Q: The target is an HPr domain-containing protein from Clostridia, possibly just one domain of it, and the binder is a nanobody.

Target sequence: MIIKNVMLHSAEDLRQFMYQAMQSSEDIGVHTADGKIADAKSILGLMALDYTKPVKVVTEDSTFIKHISQWIVNDPE

Starting design: QLQLVESGGGLVQAGGSMRLSCAASRNLLLYWVGWHRQAPGKQRELVAKIYVDETIYADSVKGRFTISRDNTKNTVYLQMNSLKVEDTAVYYCAAESATSGPDYWGQGTQVTVSS

How does the starting design sit?

A: Nothing here is measured in a lab: structures and effects alike are computed predictions. Numbering is sequential along each chain, not by an antibody scheme.

In CDR1, Arg26 forms a salt bridge and Asn27 a hydrogen bond with target Asp27. Leu29 rests on target Met1 and Thr59, and Leu30 on target Asp27 and Asp39. Trp32 covers target Gly35 and Ile37, hydrogen bonding to the glycine's backbone.

In CDR2, Tyr51 lies against target His31 and Ile37, and Val52 against target Met1, Ile3 and Val58. Asp53 and Glu54 both pair with target Lys56. Framework Asn71 touches target Met1.

Q: What happens with valine 52 to phenylalanine and, in CDR3, threonine 99 to tryptophan?

A: The predicted effect is negative. Val52 occupies a hydrophobic patch, while Thr99 only grazes target Gly35 and Lys36. Aromatic rings may be too bulky, but the new complex is too uncertain to show it. The start remains the working design.

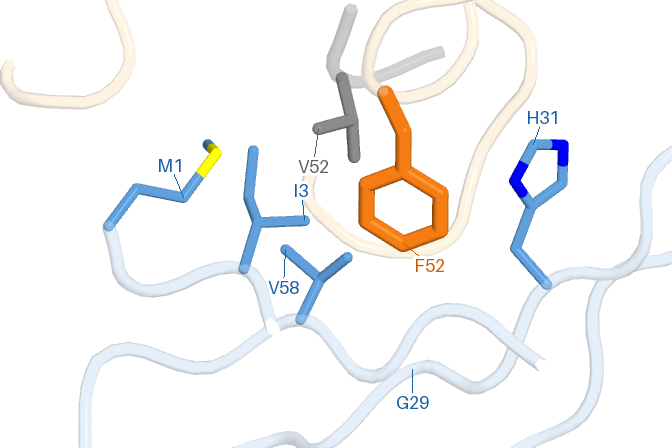
Valine 52 to phenylalanine, overlaid on the earlier pose, with the old side chain gray, the new one orange and target residues including Met1, Ile3 and Val58 blue. These views use one predicted model apiece and draw its polar contacts as dashes; the text counts only contacts that most of the models share.

Q: And valine 52 to isoleucine with aspartate 53 to isoleucine?

A: This scores below the working design. No reliable pose emerges, but isoleucine cannot keep Asp53's salt bridge to target Lys56, a plausible cost.

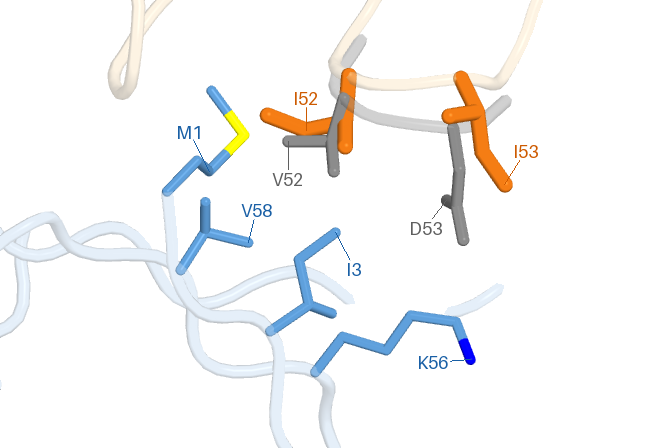
Valine 52 and aspartate 53, each to isoleucine, near target Ile3, Lys56 and Val58.

Q: What about leucine 29 to isoleucine, glutamate 54 to arginine and alanine 98 to glycine?

A: The modelled interaction gets stronger, and this becomes the working design. Ile29 keeps target Thr59 and trades Met1 for Val58, so branching nearer the backbone may suit that strand. Position 54 gives up target His31 and Lys56, and the longer arginine hydrogen bonds to the backbone of target Thr32 and Ala33. Position 98, in CDR3, has no steady contact before or after. No single replacement can take the credit.

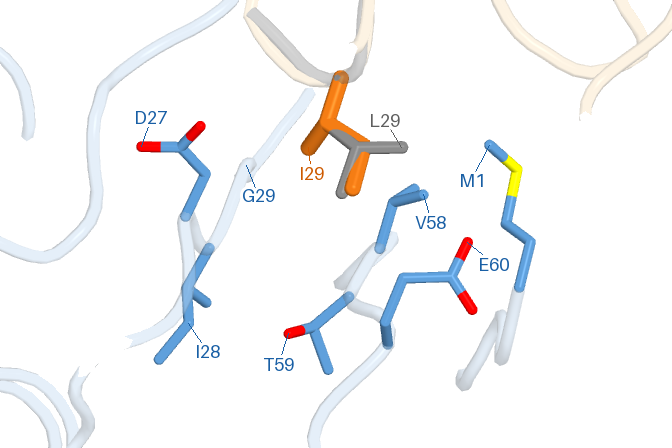
Leucine 29 to isoleucine, near target Met1, Val58 and Thr59.

Q: How do asparagine 27 to leucine, tyrosine 51 to isoleucine and serine 97 to isoleucine fare?

A: They are predicted to be strongly deleterious. Leucine cannot supply Asn27's hydrogen bond to target Asp27, and Tyr51's ring is removed from target His31 and Ile37. Ser97, in CDR3, only brushes that isoleucine. Where the new side chains sit is uncertain.

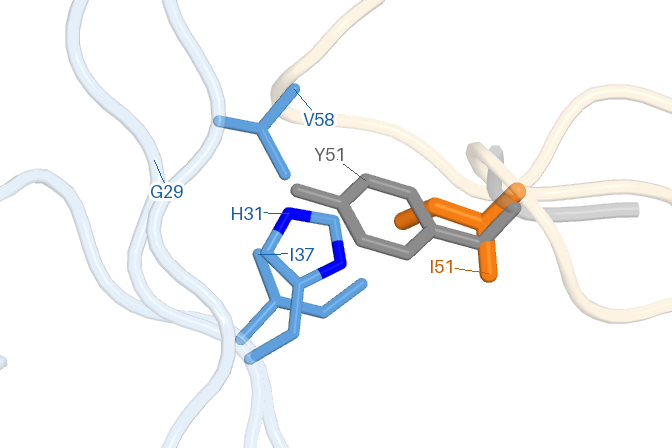
Tyrosine 51 to isoleucine, near target His31 and Ile37.

Q: What of isoleucine 29 to aspartate with threonine 99 to glutamine?

A: The design scores far below the working one and has no dependable pose. Ile29 lies on target Val58 and Thr59, and Thr99 on target Lys36. Aspartate would put a negative charge on a partly hydrophobic surface near target Asp27 and Glu60, which is probably unfavorable.

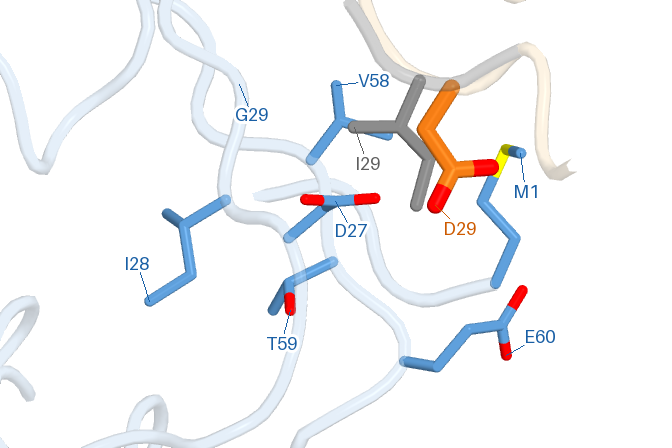
Isoleucine 29 to aspartate, overlaid on the earlier pose near target Asp27, Val58, Thr59 and Glu60.

Q: And leucine 30 to valine with serine 97 to asparagine?

A: The modelled interaction gets weaker. Valine may be too short to reach target Asp39 as Leu30 does, while Ser97 has little contact to lose. Without a trustworthy pose, that remains a guess.

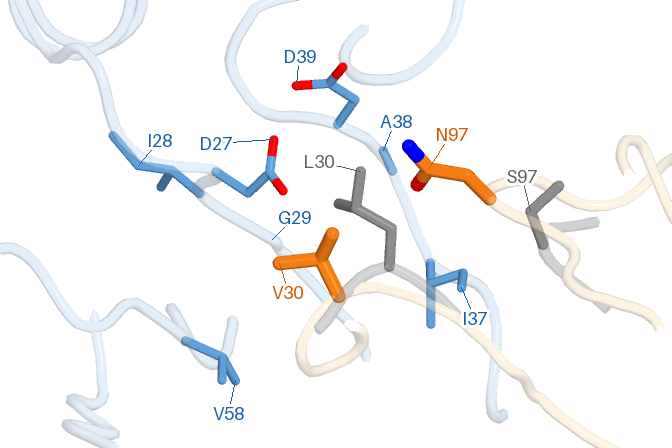
Leucine 30 to valine and serine 97 to asparagine, near target Ile37 and Asp39.

Q: What follows from tryptophan 32 to glutamine and arginine 54 to glutamate?

A: The predicted effect is strongly negative, and the binder's placement becomes unclear. Both original residues hydrogen bond to the target backbone, Trp32 at Gly35 and Arg54 at Thr32 and Ala33. Glutamate cannot donate such bonds, and glutamine offers less packing surface than tryptophan, so either could contribute.

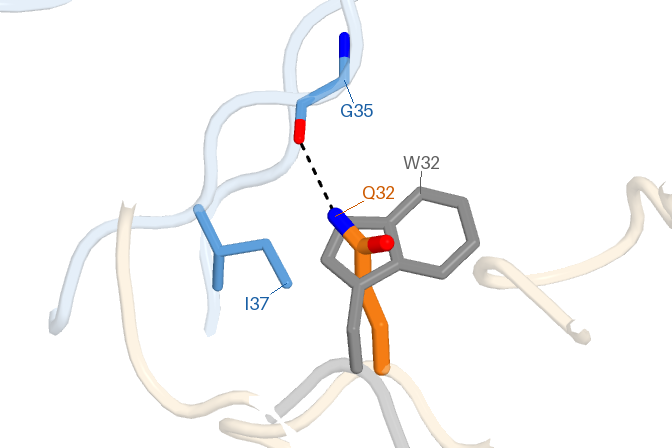
Tryptophan 32 to glutamine, near target Gly35 and Ile37.

Q: How about leucine 30 to tryptophan, tyrosine 51 to tryptophan and valine 52 to isoleucine?

A: This scores far below the working design. All three enlarge side chains already in contact, respectively with target Asp39, with His31 and Ile37, and with the patch around Ile3. Crowding is plausible, though no reliable structure confirms it.

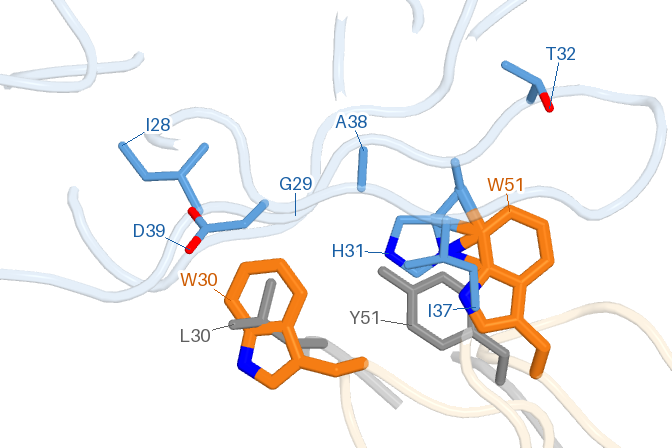
Leucine 30 and tyrosine 51, each to tryptophan, near target His31, Ile37 and Asp39.

Q: And asparagine 27 to serine with leucine 30 to tyrosine?

A: The modelled interaction gets much weaker, with no settled pose. Serine may fall short of target Asp27, and a rigid ring may not fit where Leu30 meets target Asp39.

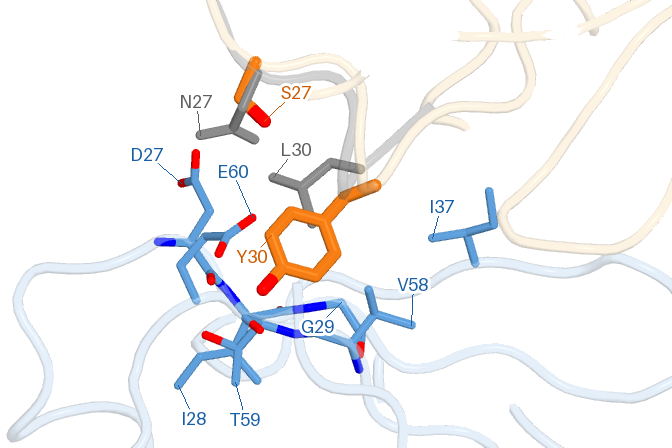
Leucine 30 to tyrosine and asparagine 27 to serine, overlaid on the earlier pose near target Asp27 and Ile37.

Q: What do asparagine 27 to tyrosine, isoleucine 29 to threonine and leucine 30 to isoleucine do?

A: Together they are predicted to be highly deleterious. They alter the hydrogen bond partner of target Asp27 and the side chains on target Val58, Thr59 and Asp39 all at once. The new contacts are unresolved, so the loss cannot be apportioned.

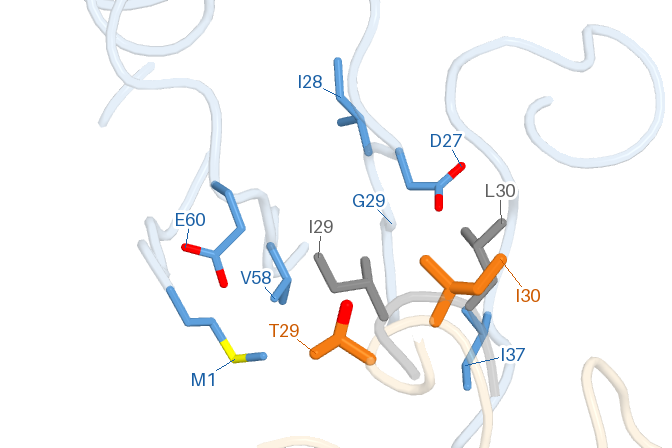
Leucine 30 to isoleucine and isoleucine 29 to threonine, overlaid on the earlier pose near target Asp27, Ile37 and Val58.

Q: What about asparagine 27 to arginine with tyrosine 31 to valine?

A: The predicted effect is large and negative. Arginine might seem to complement target Asp27, but asparagine's shorter reach may matter more than charge. Tyr31 hardly meets target Ile37, though it could support CDR1's shape. The pose is too doubtful to decide.

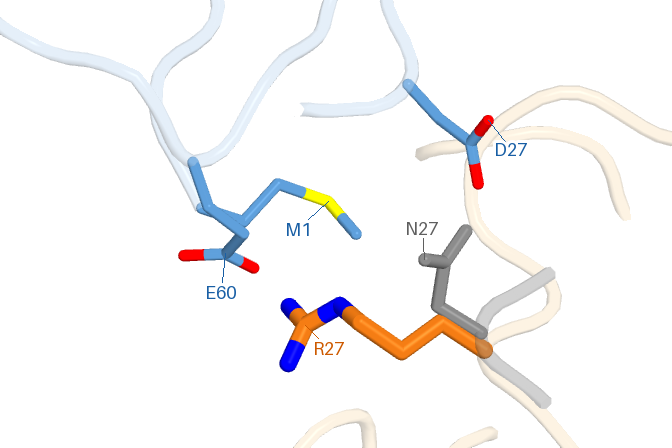
Asparagine 27 to arginine, overlaid on the earlier pose near target Met1, Asp27 and Glu60.

Q: And isoleucine 29 to leucine with leucine 30 to methionine?

A: This scores far below the working design and cannot be placed reliably. Both side chains stay hydrophobic, which suggests that shape matters where they meet target Val58, Thr59 and Asp39.

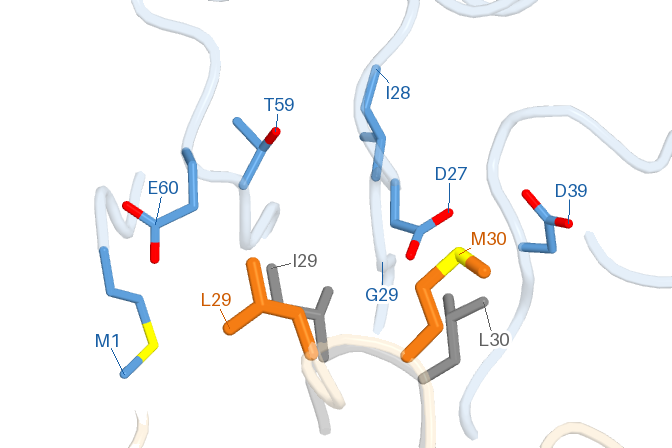
Isoleucine 29 to leucine and leucine 30 to methionine, near target Asp27, Asp39 and Thr59.

Q: How do tryptophan 32 to asparagine and serine 100 to glutamate fare?

A: The modelled interaction gets much stronger, and both enter the working design. Asn32 keeps the hydrogen bond to target Gly35's backbone without tryptophan's bulk. Position 100, in CDR3, has no steady contact either way.

The neighbors also shift. Ile29 gains contact with target Asp27 and a backbone hydrogen bond to target His31, Tyr51 moves from target His31 and Ile37 to Gly35, and Val52 leaves target Met1. A smaller residue 32 may let CDR1 settle closer, though its effect is not separated from Glu100's.

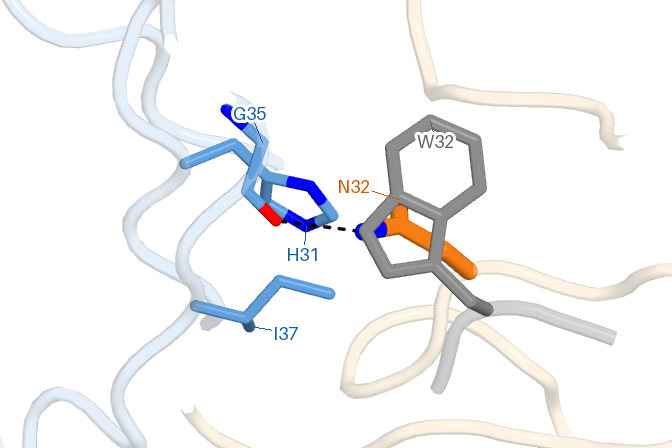
Tryptophan 32 to asparagine, near target His31, Gly35 and Ile37.

Q: What of tyrosine 31 to phenylalanine with glycine 101 to valine?

A: The pair is predicted to be beneficial and is carried forward. Either ring at 31 only skims target His31 and Ile37, and position 101 in CDR3 has no lasting contact before or after. The contacts do not explain the gain.

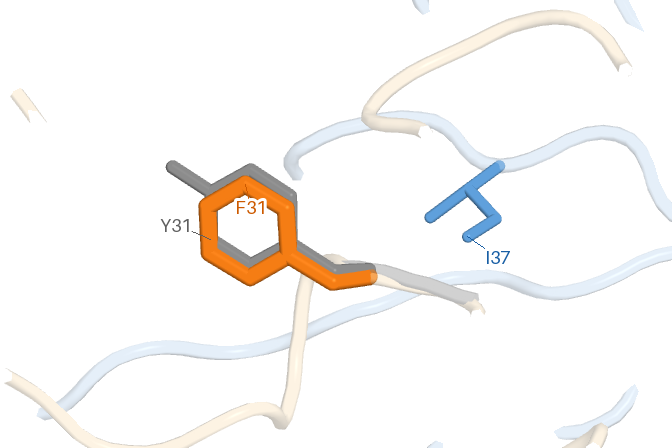
Tyrosine 31 to phenylalanine, near target Ile37.

Q: And asparagine 32 to tyrosine, arginine 54 to glutamate and serine 97 to glycine?

A: The predicted effect is strongly negative. Positions 32 and 54 give up hydrogen bonds to the backbone of target Gly35 and Ala33, and both bond to target His31 instead. Ile29 loses its own bond to that histidine, and Tyr51 returns to target His31 and Ile37. Position 97 stays marginal. A large ring at 32 may be partly undoing the earlier shift.

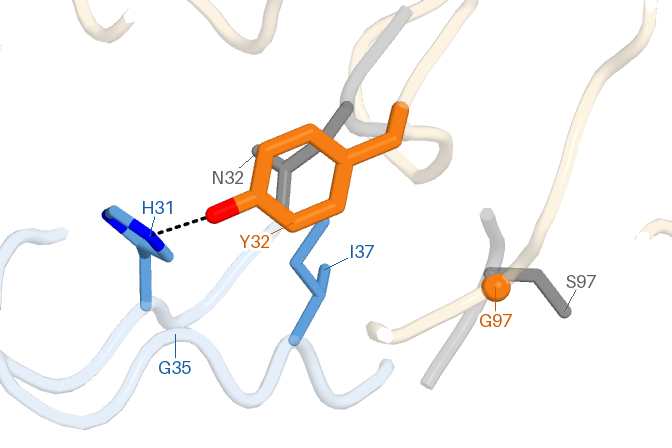
Asparagine 32 to tyrosine and serine 97 to glycine, near target His31, Gly35 and Ile37.

Q: What happens with arginine 54 to glutamate and glycine 98 to alanine?

A: This scores far below the working design. Arg54's bond to target Ala33 disappears, and glutamate finds no steady partner. In the working design, Gly98 now makes a backbone-to-backbone hydrogen bond with target Ile37, which alanine merely grazes. Its methyl group may hinder that approach, but either loss could account for the drop.

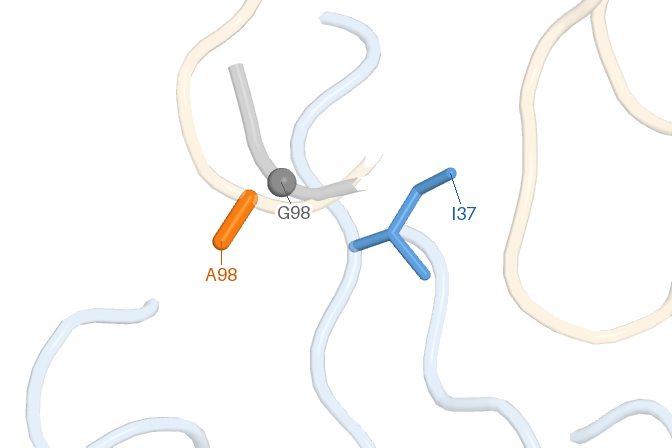
Glycine 98 to alanine, near target Ile37.

Q: How about asparagine 32 to leucine, tyrosine 51 to glycine and valine 52 to tyrosine?

A: The modelled interaction gets much weaker. Leu32 still touches target Ile37 but lacks the bond to Gly35, Gly51 loses contact with that glycine, and Tyr52 keeps target Ile3, His31 and Val58 but not Lys56. New contacts elsewhere, including a salt bridge from Glu100 to target Lys36, apparently do not compensate.

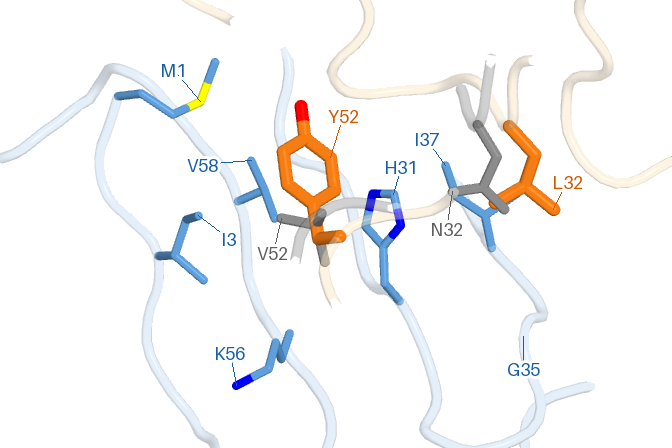
Valine 52 to tyrosine and asparagine 32 to leucine, near target Ile3, His31, Ile37 and Val58.

Q: Which design is best overall?

A: The one carrying Ile29, Phe31, Asn32, Arg54, Gly98, Glu100 and Val101. It scores far above the start, and its interface is predicted with confidence.

Final design: QLQLVESGGGLVQAGGSMRLSCAASRNLILFNVGWHRQAPGKQRELVAKIYVDRTIYADSVKGRFTISRDNTKNTVYLQMNSLKVEDTAVYYCAAESGTEVPDYWGQGTQVTVSS

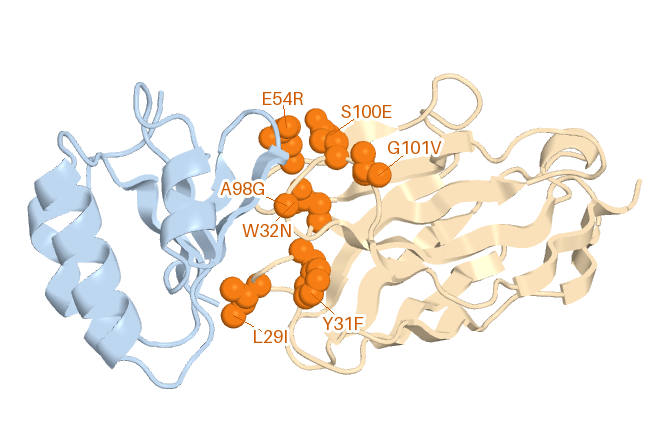
The whole final complex, with the target pale blue, the binder pale orange and side chains that differ from the start as orange spheres.

Q: What does this target want from a binder?

A: The predictions favor compact hydrophobic side chains on its strands: Ile29 on target Ile28, Val58 and Thr59, Val52 on target Ile3, His31 and Val58, and Leu30 against target Asp39. They favor complementary partners for its charges, with Arg26 and Asn27 at target Asp27 and Asp53 at target Lys56. They also favor hydrogen bonds to its backbone, from a small amide at 32 to target Gly35, a long donor at 54 to target Ala33, and glycine's main chain at 98 to target Ile37.

Because the replacements come in groups, the cautions apply to combinations. The predictions disfavor designs that replace Asn27, Leu30 or Tyr51, enlarge Val52, remove Asp53's charge, make position 29 polar or restore glutamate at 54. The same holds for those with glutamine, tyrosine or leucine at 32, where the preferred side chain appears to be both small and able to donate a hydrogen bond.